Interviewer: The target is a DUF6457 domain-containing protein from Corynebacterium, possibly just one domain of it: MNARKDENLASAHTWLTTAATSLDLEPSLVNDLMRDILDLTRDVAHGPSRPAAPVTAFLLGLAVGRETSDAEETVALTKSQVHALQAMLKEMS

The starting nanobody, numbered sequentially along its chain, is: QVQLVETGGGLVQAGGSLRLSCAASGSISIAIFLGWFRQAPGKEREFVATILWYPDYTYYADSVKGRFTISRDNGKNMVYLQMHSLKPEDTAIYYCAASSPGSIRNASRVSYWGQGTQVTVSS

Here is the predicted structure of the unmutated complex.
């Protein structure tokens, strides 16, 4: 049970690090934000709609990206936006 | 609705210090960030500093870095601006600002403003 989850997370981490590098983004963003984004997409999928989950993550990335290119600030703003969207989801239930 | 009330303005000599306070009330649990802007006579309102509700992150305009410190007390819904080494150029009306998701440095995207408090720095 735990071995399968650990293997999937390790695979996700490896792919995301490769993707971040390919997109010319700091790979440290993966370590810093993966849990926050997974939690948000799970909440969206269990709330409004499963198809909305990945699109919500994309919209969030677009909004943060237009505000800053600094890695530290990207992490802070993303965590802030995740928190705000999660609060919004709670108010809708 | 979020209500913001600033206090702590006044007259101070150049090189002096002041601490501004902003009391936030209303539906503040959904506000992403709080911050300070200022408006000098004949100028547009300009960004000074911001602090995120979460996580613990602050950002400052270049003109105030090293001299001003923004902080918050989430339990009391207070935001503070500690100003040191004040210059005549810091003379302005200082406005507390709050915003839901969006730009933290753009006055046109601020959702809520306080009424402002005057800071006057004499040479």
């Amino acid at each position: 049970m735990n071995a399968r989850k650990d293997e999937n997370l390790a695979s996700a981490h490896t792919w995301l690090t490769t993707a971040a590098t390919s997109l010319d983004l700091e790979p440290s963003l993966v370590n810093d934000l993966m849990r926050d984004i997974l939690d948000l997409t799970r909440d969206v999928a269990h709330g409004p709609s499963r198809p909305a989950a990945p699109v919500t993550a994309f919209l969030l990335g677009l909004a943060v990206g237009r505000e800053t290119s600094d890695a530290e600030e990207t992490v802070a703003l993303t965590k802030s936006q995740v928190h705000a969207l999660q609060a919004m989801l709670k108010e809708m239930s | 609705q979020v209500q913001l009330v600033e206090t702590g303005g006044g007259l101070v000599q150049a090189g002096g210090s002041l601490r501004l306070s902003c009391a936030a009330s209303g539906s503040i649990s959904i506000a992403i960030f709080l911050g300070w802007f200022r408006q000098a006579p004949g100028k547009e309102r300009e960004f000074v500093a911001t602090i995120l509700w979460y996580p613990d992150y602050t950002y400052y305009a270049d003109s105030v870095k090293g001299r001003f410190t923004i902080s918050r007390d989430n339990g009391k819904n207070m935001v503070y601006l500690q100003m040191h080494s004040l210059k005549p150029e810091d003379t302005a009306i200082y406005y507390c600002a709050a915003s839901s998701p969006g730009s933290i440095r753009n006055a046109s995207r601020v959702s809520y403003w306080g009424q402002g408090t005057q800071v006057t720095v004499s040479s």

Designer: All structures and binding outcomes here are a model's computed predictions, not measurements.

Interviewer: What do the nanobody replacements Tyr57→Arg in CDR2 and Gly102→Ala in CDR3 do?

Designer: Predicted affinity increases, and this mutant becomes the baseline. Tyr57 rests against the target's Glu72, Glu73 and Ala76. Arg57 only grazes that patch, though its charge may suit the acidic surroundings. Ala102 adds a faint touch on target Ala63, and the binder's Tyr59, Ile104 and Arg109 gain packing. Neither replacement can be credited alone.

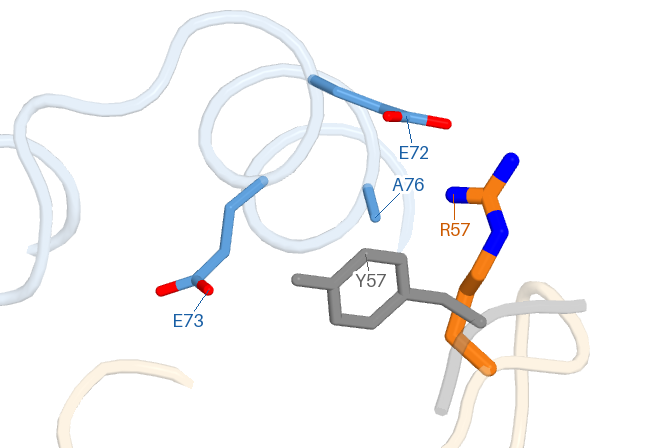
Tyr57→Arg beside target Glu72, Glu73 and Ala76, with the old side chain gray, the new one orange and target residues blue. The close-ups each come from a single predicted structure, whose polar contacts are dashed; the text counts only contacts that most of the models share.

Interviewer: What about Ser29→Tyr in CDR1, Pro55→His in CDR2 and Ser103→Asn in CDR3?

Designer: The calculation strongly disfavors them. In the baseline, Ser29 skims the target's Glu91, Pro55 lies against its Ala76, Lys79 and Ser80, and Ser103 hydrogen-bonds to its Glu67. The larger side chains may not fit, but the model cannot place this mutant reliably.

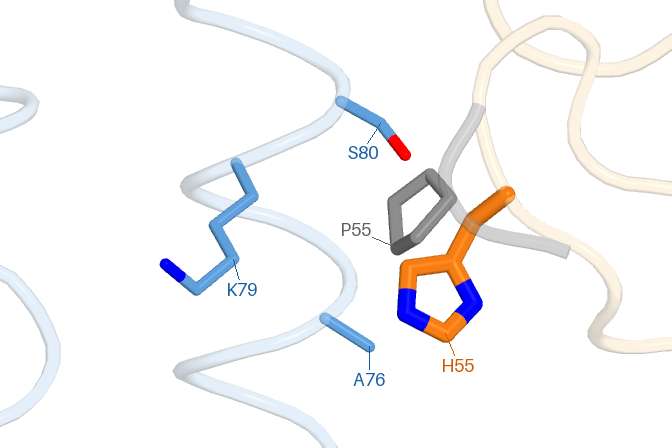
Pro55→His with target Ala76, Lys79 and Ser80.

Interviewer: And Ile32→Ser in CDR1, with Ser100→Ile and Ser103→Ala in CDR3?

Designer: Predicted affinity increases greatly, so all three join the baseline. Ser32 keeps isoleucine's contact with target Ser80 and adds a backbone hydrogen bond. Ser100 has no stable partner, whereas Ile100 meets target Met88, a good hydrophobic match, and forms a backbone hydrogen bond with Gln81. Ala103 trades a hydrogen bond to target Glu67 for packing. Together they plausibly seat the loops more closely.

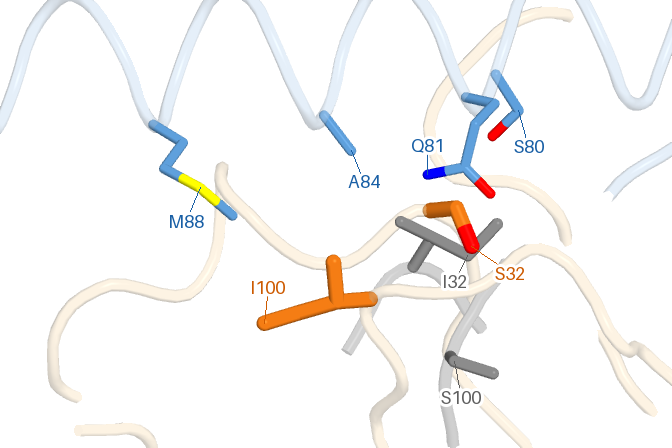
Ile32→Ser and Ser100→Ile with target Ser80, Gln81, Ala84 and Met88.

Interviewer: How do Tyr54→Thr in CDR2 and Ile104→Met in CDR3 fare?

Designer: They are predicted to be very harmful. Thr54 retains target His83 and the backbone-to-backbone bond with Ser80, but loses Lys79 and other hydrogen bonding to Ser80. Met104 reaches beyond target Leu77 to Glu73, which may be a poor neighbor for a greasy side chain.

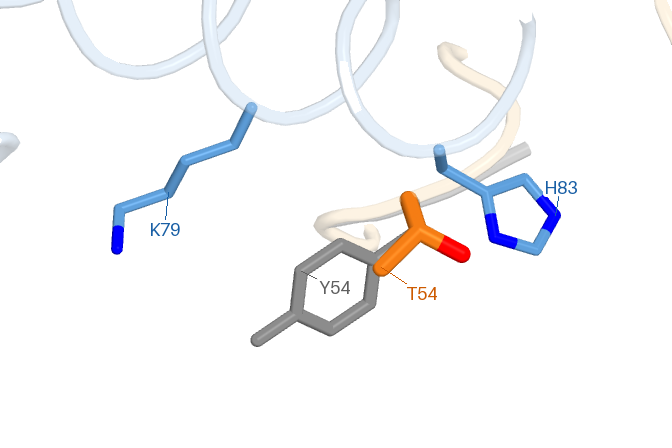
Tyr54→Thr with target Lys79 and His83.

Interviewer: Suppose we take Arg57→Leu in CDR2 and Arg109→Val in CDR3.

Designer: That mutant is far less likely to bind, by the model, and has no dependable bound structure. In the current baseline, Arg57 forms a salt bridge with target Glu72, and Arg109 with Glu67. Hydrophobic side chains cannot pair with those acids, a likely cost.

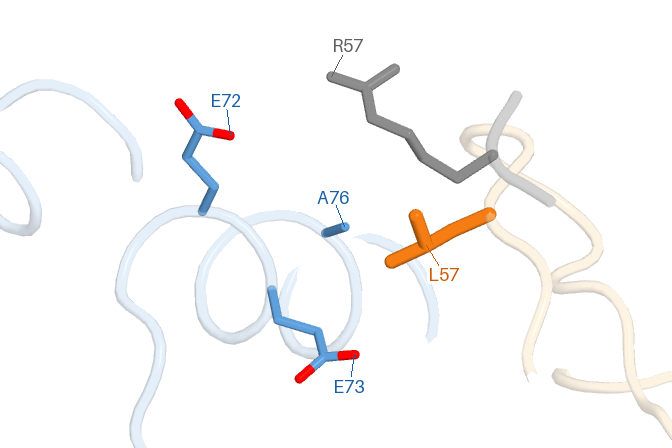
Arg57→Leu with target Glu72, Glu73 and Ala76.

Interviewer: What happens with Ile30→Tyr in CDR1 and Arg109→Gln?

Designer: Predicted affinity decreases sharply. Tyr30 keeps isoleucine's partners, target Ala87 and Met88, and extends to Glu91, but the binder's Ser27 loses its hydrogen bond there. Neutral Gln109 gives up the salt bridge to target Glu67. That pairing may be worth having despite the positive target Arg66 beside it.

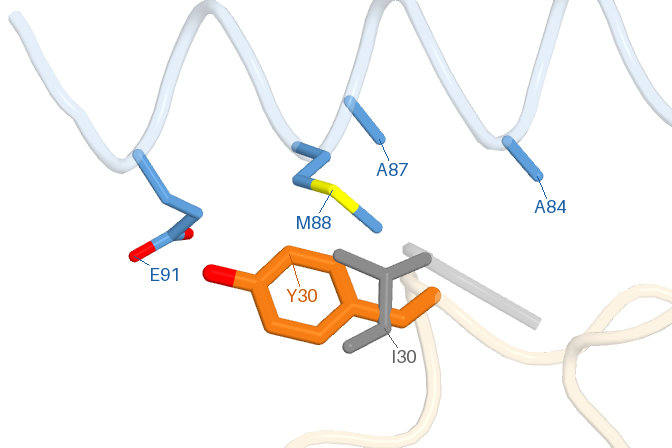
Ile30→Tyr with target Ala84, Ala87, Met88 and Glu91.

Interviewer: And Ser29→Asp with Ser32→Ile, both in CDR1?

Designer: The calculation disfavors the pair. Asp29 loses serine's light contact with target His83 and Glu91, perhaps repelled by the glutamate. Ile32 still bonds to target Ser80 and adds Gln81, yet the binder's Ile100 and Ala103 lose their packing. Extra bulk here may displace CDR3.

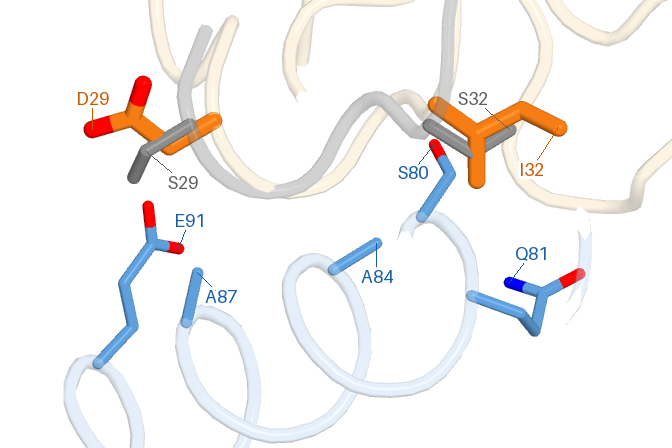
Ser32→Ile and Ser29→Asp with target Ser80, Gln81, Ala84, Ala87 and Glu91.

Interviewer: What if Ile30→Tyr comes with Arg105→Thr and Asn106→Thr in CDR3?

Designer: Predicted affinity decreases steeply, and the docking is uncertain. Threonine cannot reproduce Arg105's salt bridge with target Glu73, while Asn106 has only a glancing contact with Glu67 to lose. Both Tyr30 mutants fare badly, but both also remove an arginine, so the cause stays open.

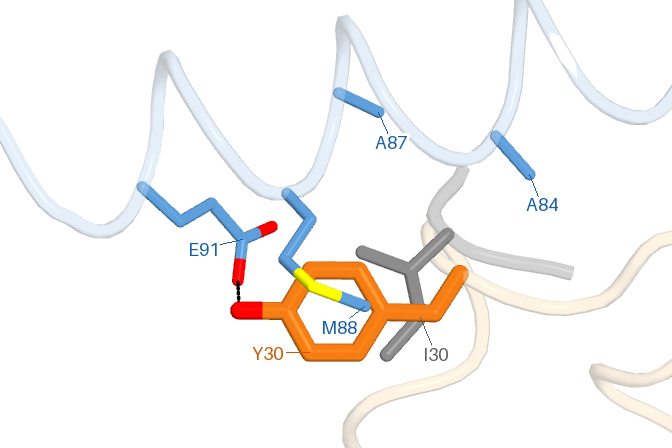
Ile30→Tyr with target Ala84, Ala87, Met88 and Glu91.

Interviewer: How about Ser32→Thr with Leu52→His in CDR2?

Designer: These are predicted to be highly harmful, leaving no trustworthy complex. Leu52 nestles against the target's Ala76, Leu77 and Ser80, a largely nonpolar patch that probably suits histidine poorly. Threonine's added methyl might also crowd target Ser80.

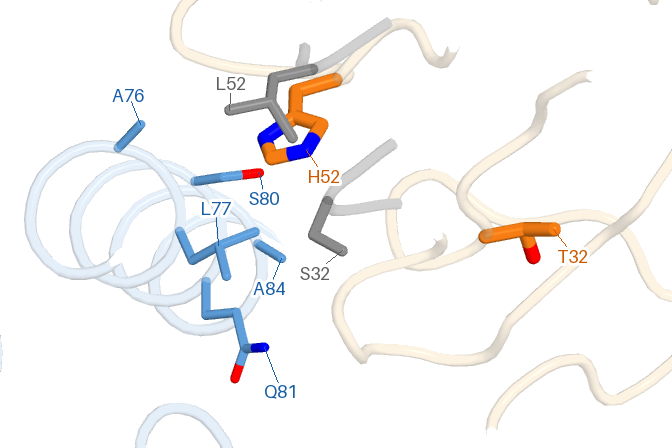
Leu52→His and Ser32→Thr with target Ala76, Leu77, Ser80, Gln81 and Ala84.

Interviewer: What do Ala31→Leu in CDR1 and Tyr54→Ser do?

Designer: They are predicted to be harmless, with no clear gain, so the baseline stands. Leu31, like alanine, only brushes the target. Ser54 loses the ring's packing against target Lys79 and His83 but preserves the hydrogen bonding to Ser80, while the binder's Ser29 and Trp53 gain bonds to His83. The ring appears dispensable in this setting.

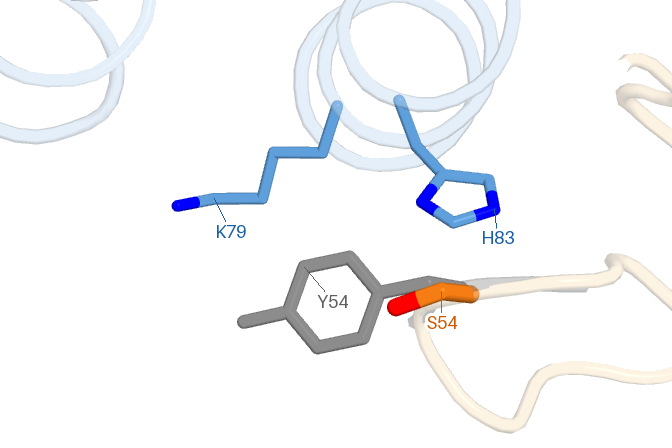
Tyr54→Ser with target Lys79 and His83.

Interviewer: And Tyr59→His in CDR2 with Arg105→Lys?

Designer: By the model, binding is much less likely, with no reliable placement. Both original residues engage target Glu73, Tyr59 by packing and Arg105 by a salt bridge. Lysine keeps the charge, so shape may matter, or the shorter histidine may be responsible.

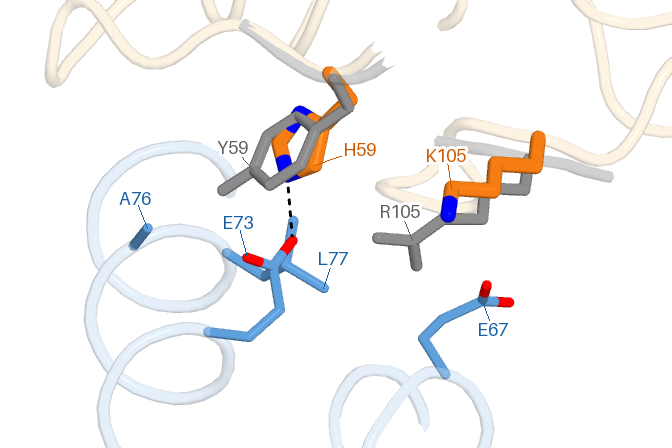
Tyr59→His and Arg105→Lys with target Glu67, Glu73, Ala76 and Leu77.

Interviewer: What of Pro55→Gly, Ala102→Thr and Asn106→Ser?

Designer: The calculation heavily disfavors this mutant. Gly55 loses proline's contact with target Ala76 and Lys79, and may loosen CDR2, where Leu52 and Tyr54 also shed contacts. Thr102 swaps a backbone hydrogen bond with target Gln81 for packing there and a bond to Ala63's backbone. Ser106 drifts clear.

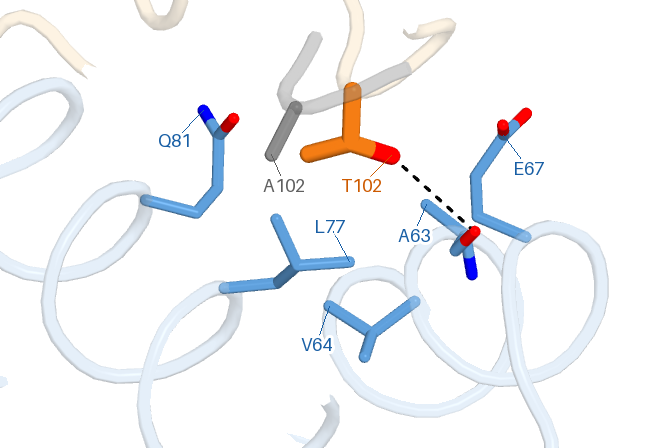
Ala102→Thr with target Ala63, Val64, Glu67, Leu77 and Gln81.

Interviewer: How does the model treat Ser32→Pro, Arg57→Lys and Arg105→Ser?

Designer: Predicted affinity decreases. Lys57 preserves the salt bridge with target Glu72, but Ser105 abandons Glu73. Pro32 sits against target Ser80 and Ala84 without serine's backbone hydrogen bond, and the binder's Ile100 leaves target Met88. Any of those losses could contribute.

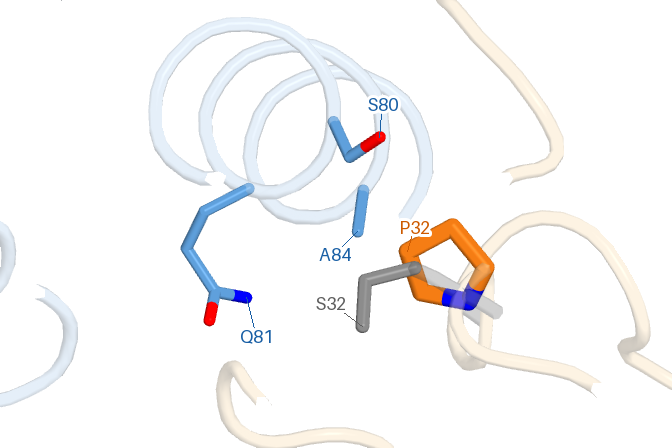
Ser32→Pro with target Ser80, Gln81 and Ala84.

Interviewer: And Trp53→Leu in CDR2 with Ala102→Gln?

Designer: The pair is predicted to be very harmful. Leu53 loses tryptophan's slight contact with target Ser80 and His83. Gln102 gains packing and hydrogen bonds around target Val64 and Gln81, but the binder's Ser32 and Leu52 stop packing against Ser80. The longer side chain may gain local contacts at the expense of the overall fit.

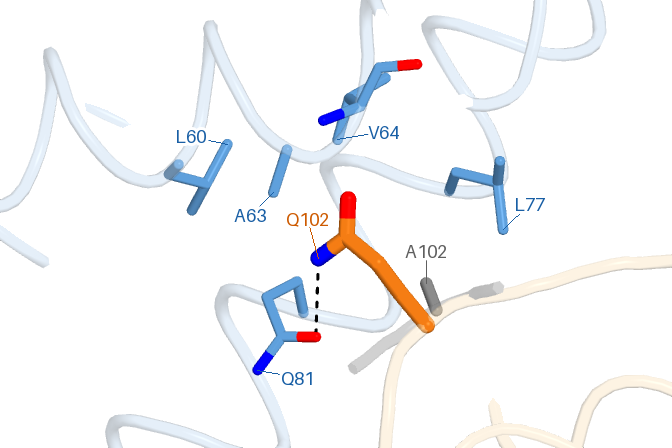
Ala102→Gln with target Leu60, Ala63, Val64, Leu77 and Gln81.

Interviewer: What about Tyr54→Val with Ile100→Leu?

Designer: This mutant is less likely to bind, by the model. Val54 loses target Lys79 and the backbone-to-backbone bond with Ser80. Leu100 loses both target Met88 and the hydrogen bond with Gln81, suggesting that isoleucine's shape matters as well as its hydrophobicity.

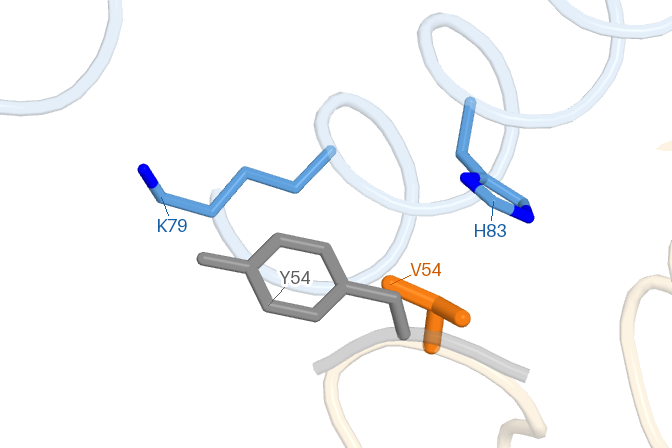
Tyr54→Val with target Lys79 and His83.

Interviewer: And Trp53→Thr with Ile104→Val?

Designer: The calculation favors them, and both enter the baseline. Threonine's hydroxyl offers a polar partner, and Thr53 hydrogen-bonds to target Ser80, which tryptophan only grazes. Val104 holds target Leu77, and the binder's Tyr59 now joins it. Arg57 exchanges its salt bridge for a bond to target Glu72's backbone, so that bridge seems optional.

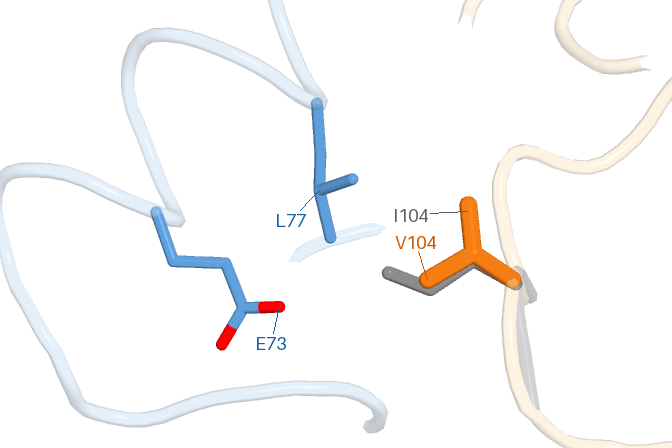
Ile104→Val with target Glu73 and Leu77.

Interviewer: What do Leu52→Val and Arg57→Lys do?

Designer: They bring a large decrease in predicted affinity. Shorter Val52 keeps target Ala76 and Leu77 but misses Ser80. Lys57 loses the bond to target Glu72's backbone and merely skims Ala76. The binder's Tyr59 and Ile100 also lose packing, so reach may matter at either replaced position.

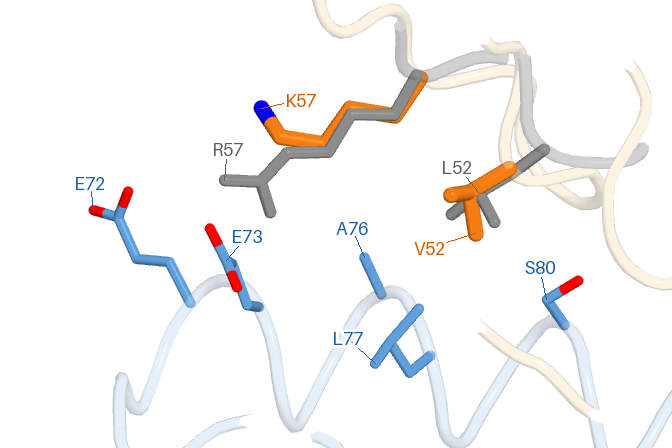
Leu52→Val and Arg57→Lys with target Glu72, Glu73, Ala76, Leu77 and Ser80.

Interviewer: And Ser32→Thr, Tyr54→Phe and Ala103→Leu?

Designer: They are strongly disfavored by the calculation, which finds no convincing complex. Phe54 keeps the ring that meets target Lys79 and His83, dropping only the hydroxyl. Thr32 and Leu103 add bulk where small residues touch target Ser80 and Glu67, so crowding is possible but unproven.

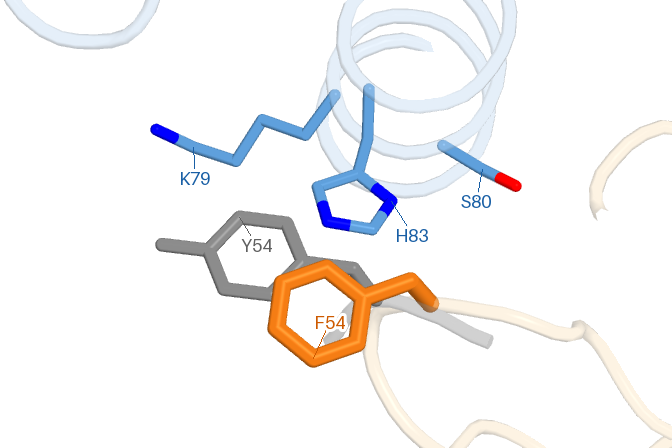
Tyr54→Phe with target Lys79, Ser80 and His83.

Interviewer: Which design comes out best?

Designer: The one carrying Ile32→Ser, Trp53→Thr, Tyr57→Arg, Ser100→Ile, Gly102→Ala, Ser103→Ala and Ile104→Val. Its modelled interface is confident, and its predicted affinity is far above the start's: QVQLVETGGGLVQAGGSLRLSCAASGSISIASFLGWFRQAPGKEREFVATILTYPDRTYYADSVKGRFTISRDNGKNMVYLQMHSLKPEDTAIYYCAASIPAAVRNASRVSYWGQGTQVTVSS

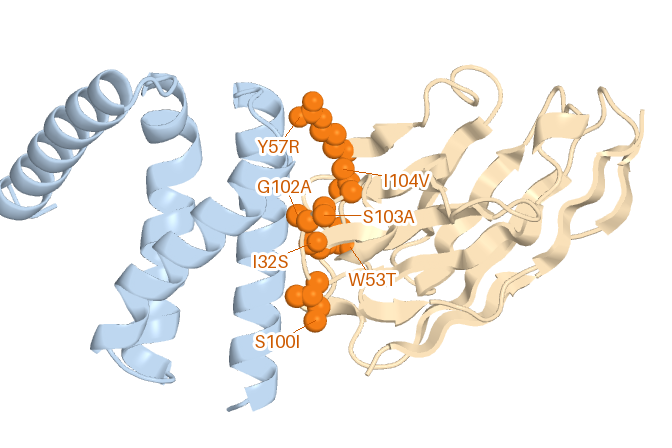
The final complex, with the target pale blue, the binder pale orange and side chains that differ from the start as orange spheres.

Interviewer: So what does this target want from a binder?

Designer: The predictions favor a close fit along its helices. Binder Ser32, Thr53 and Tyr54 hydrogen-bond with target Ser80, and Ile100 and Ala102 with Gln81, largely through backbone atoms. Hydrophobic Leu52 and Val104, with Tyr59, cover target Leu77, while Ile30 and Ile100 cover Met88. Arginines at binder positions 57, 105 and 109 face target Glu72, Glu73 and Glu67.

Since every replacement comes in company, the lessons about single positions are inferences. The predictions lean toward keeping binder positions 32, 102 and 103 small, and away from removing those arginines, replacing Pro55, or reshaping Leu52 and Ile100, even with similar side chains.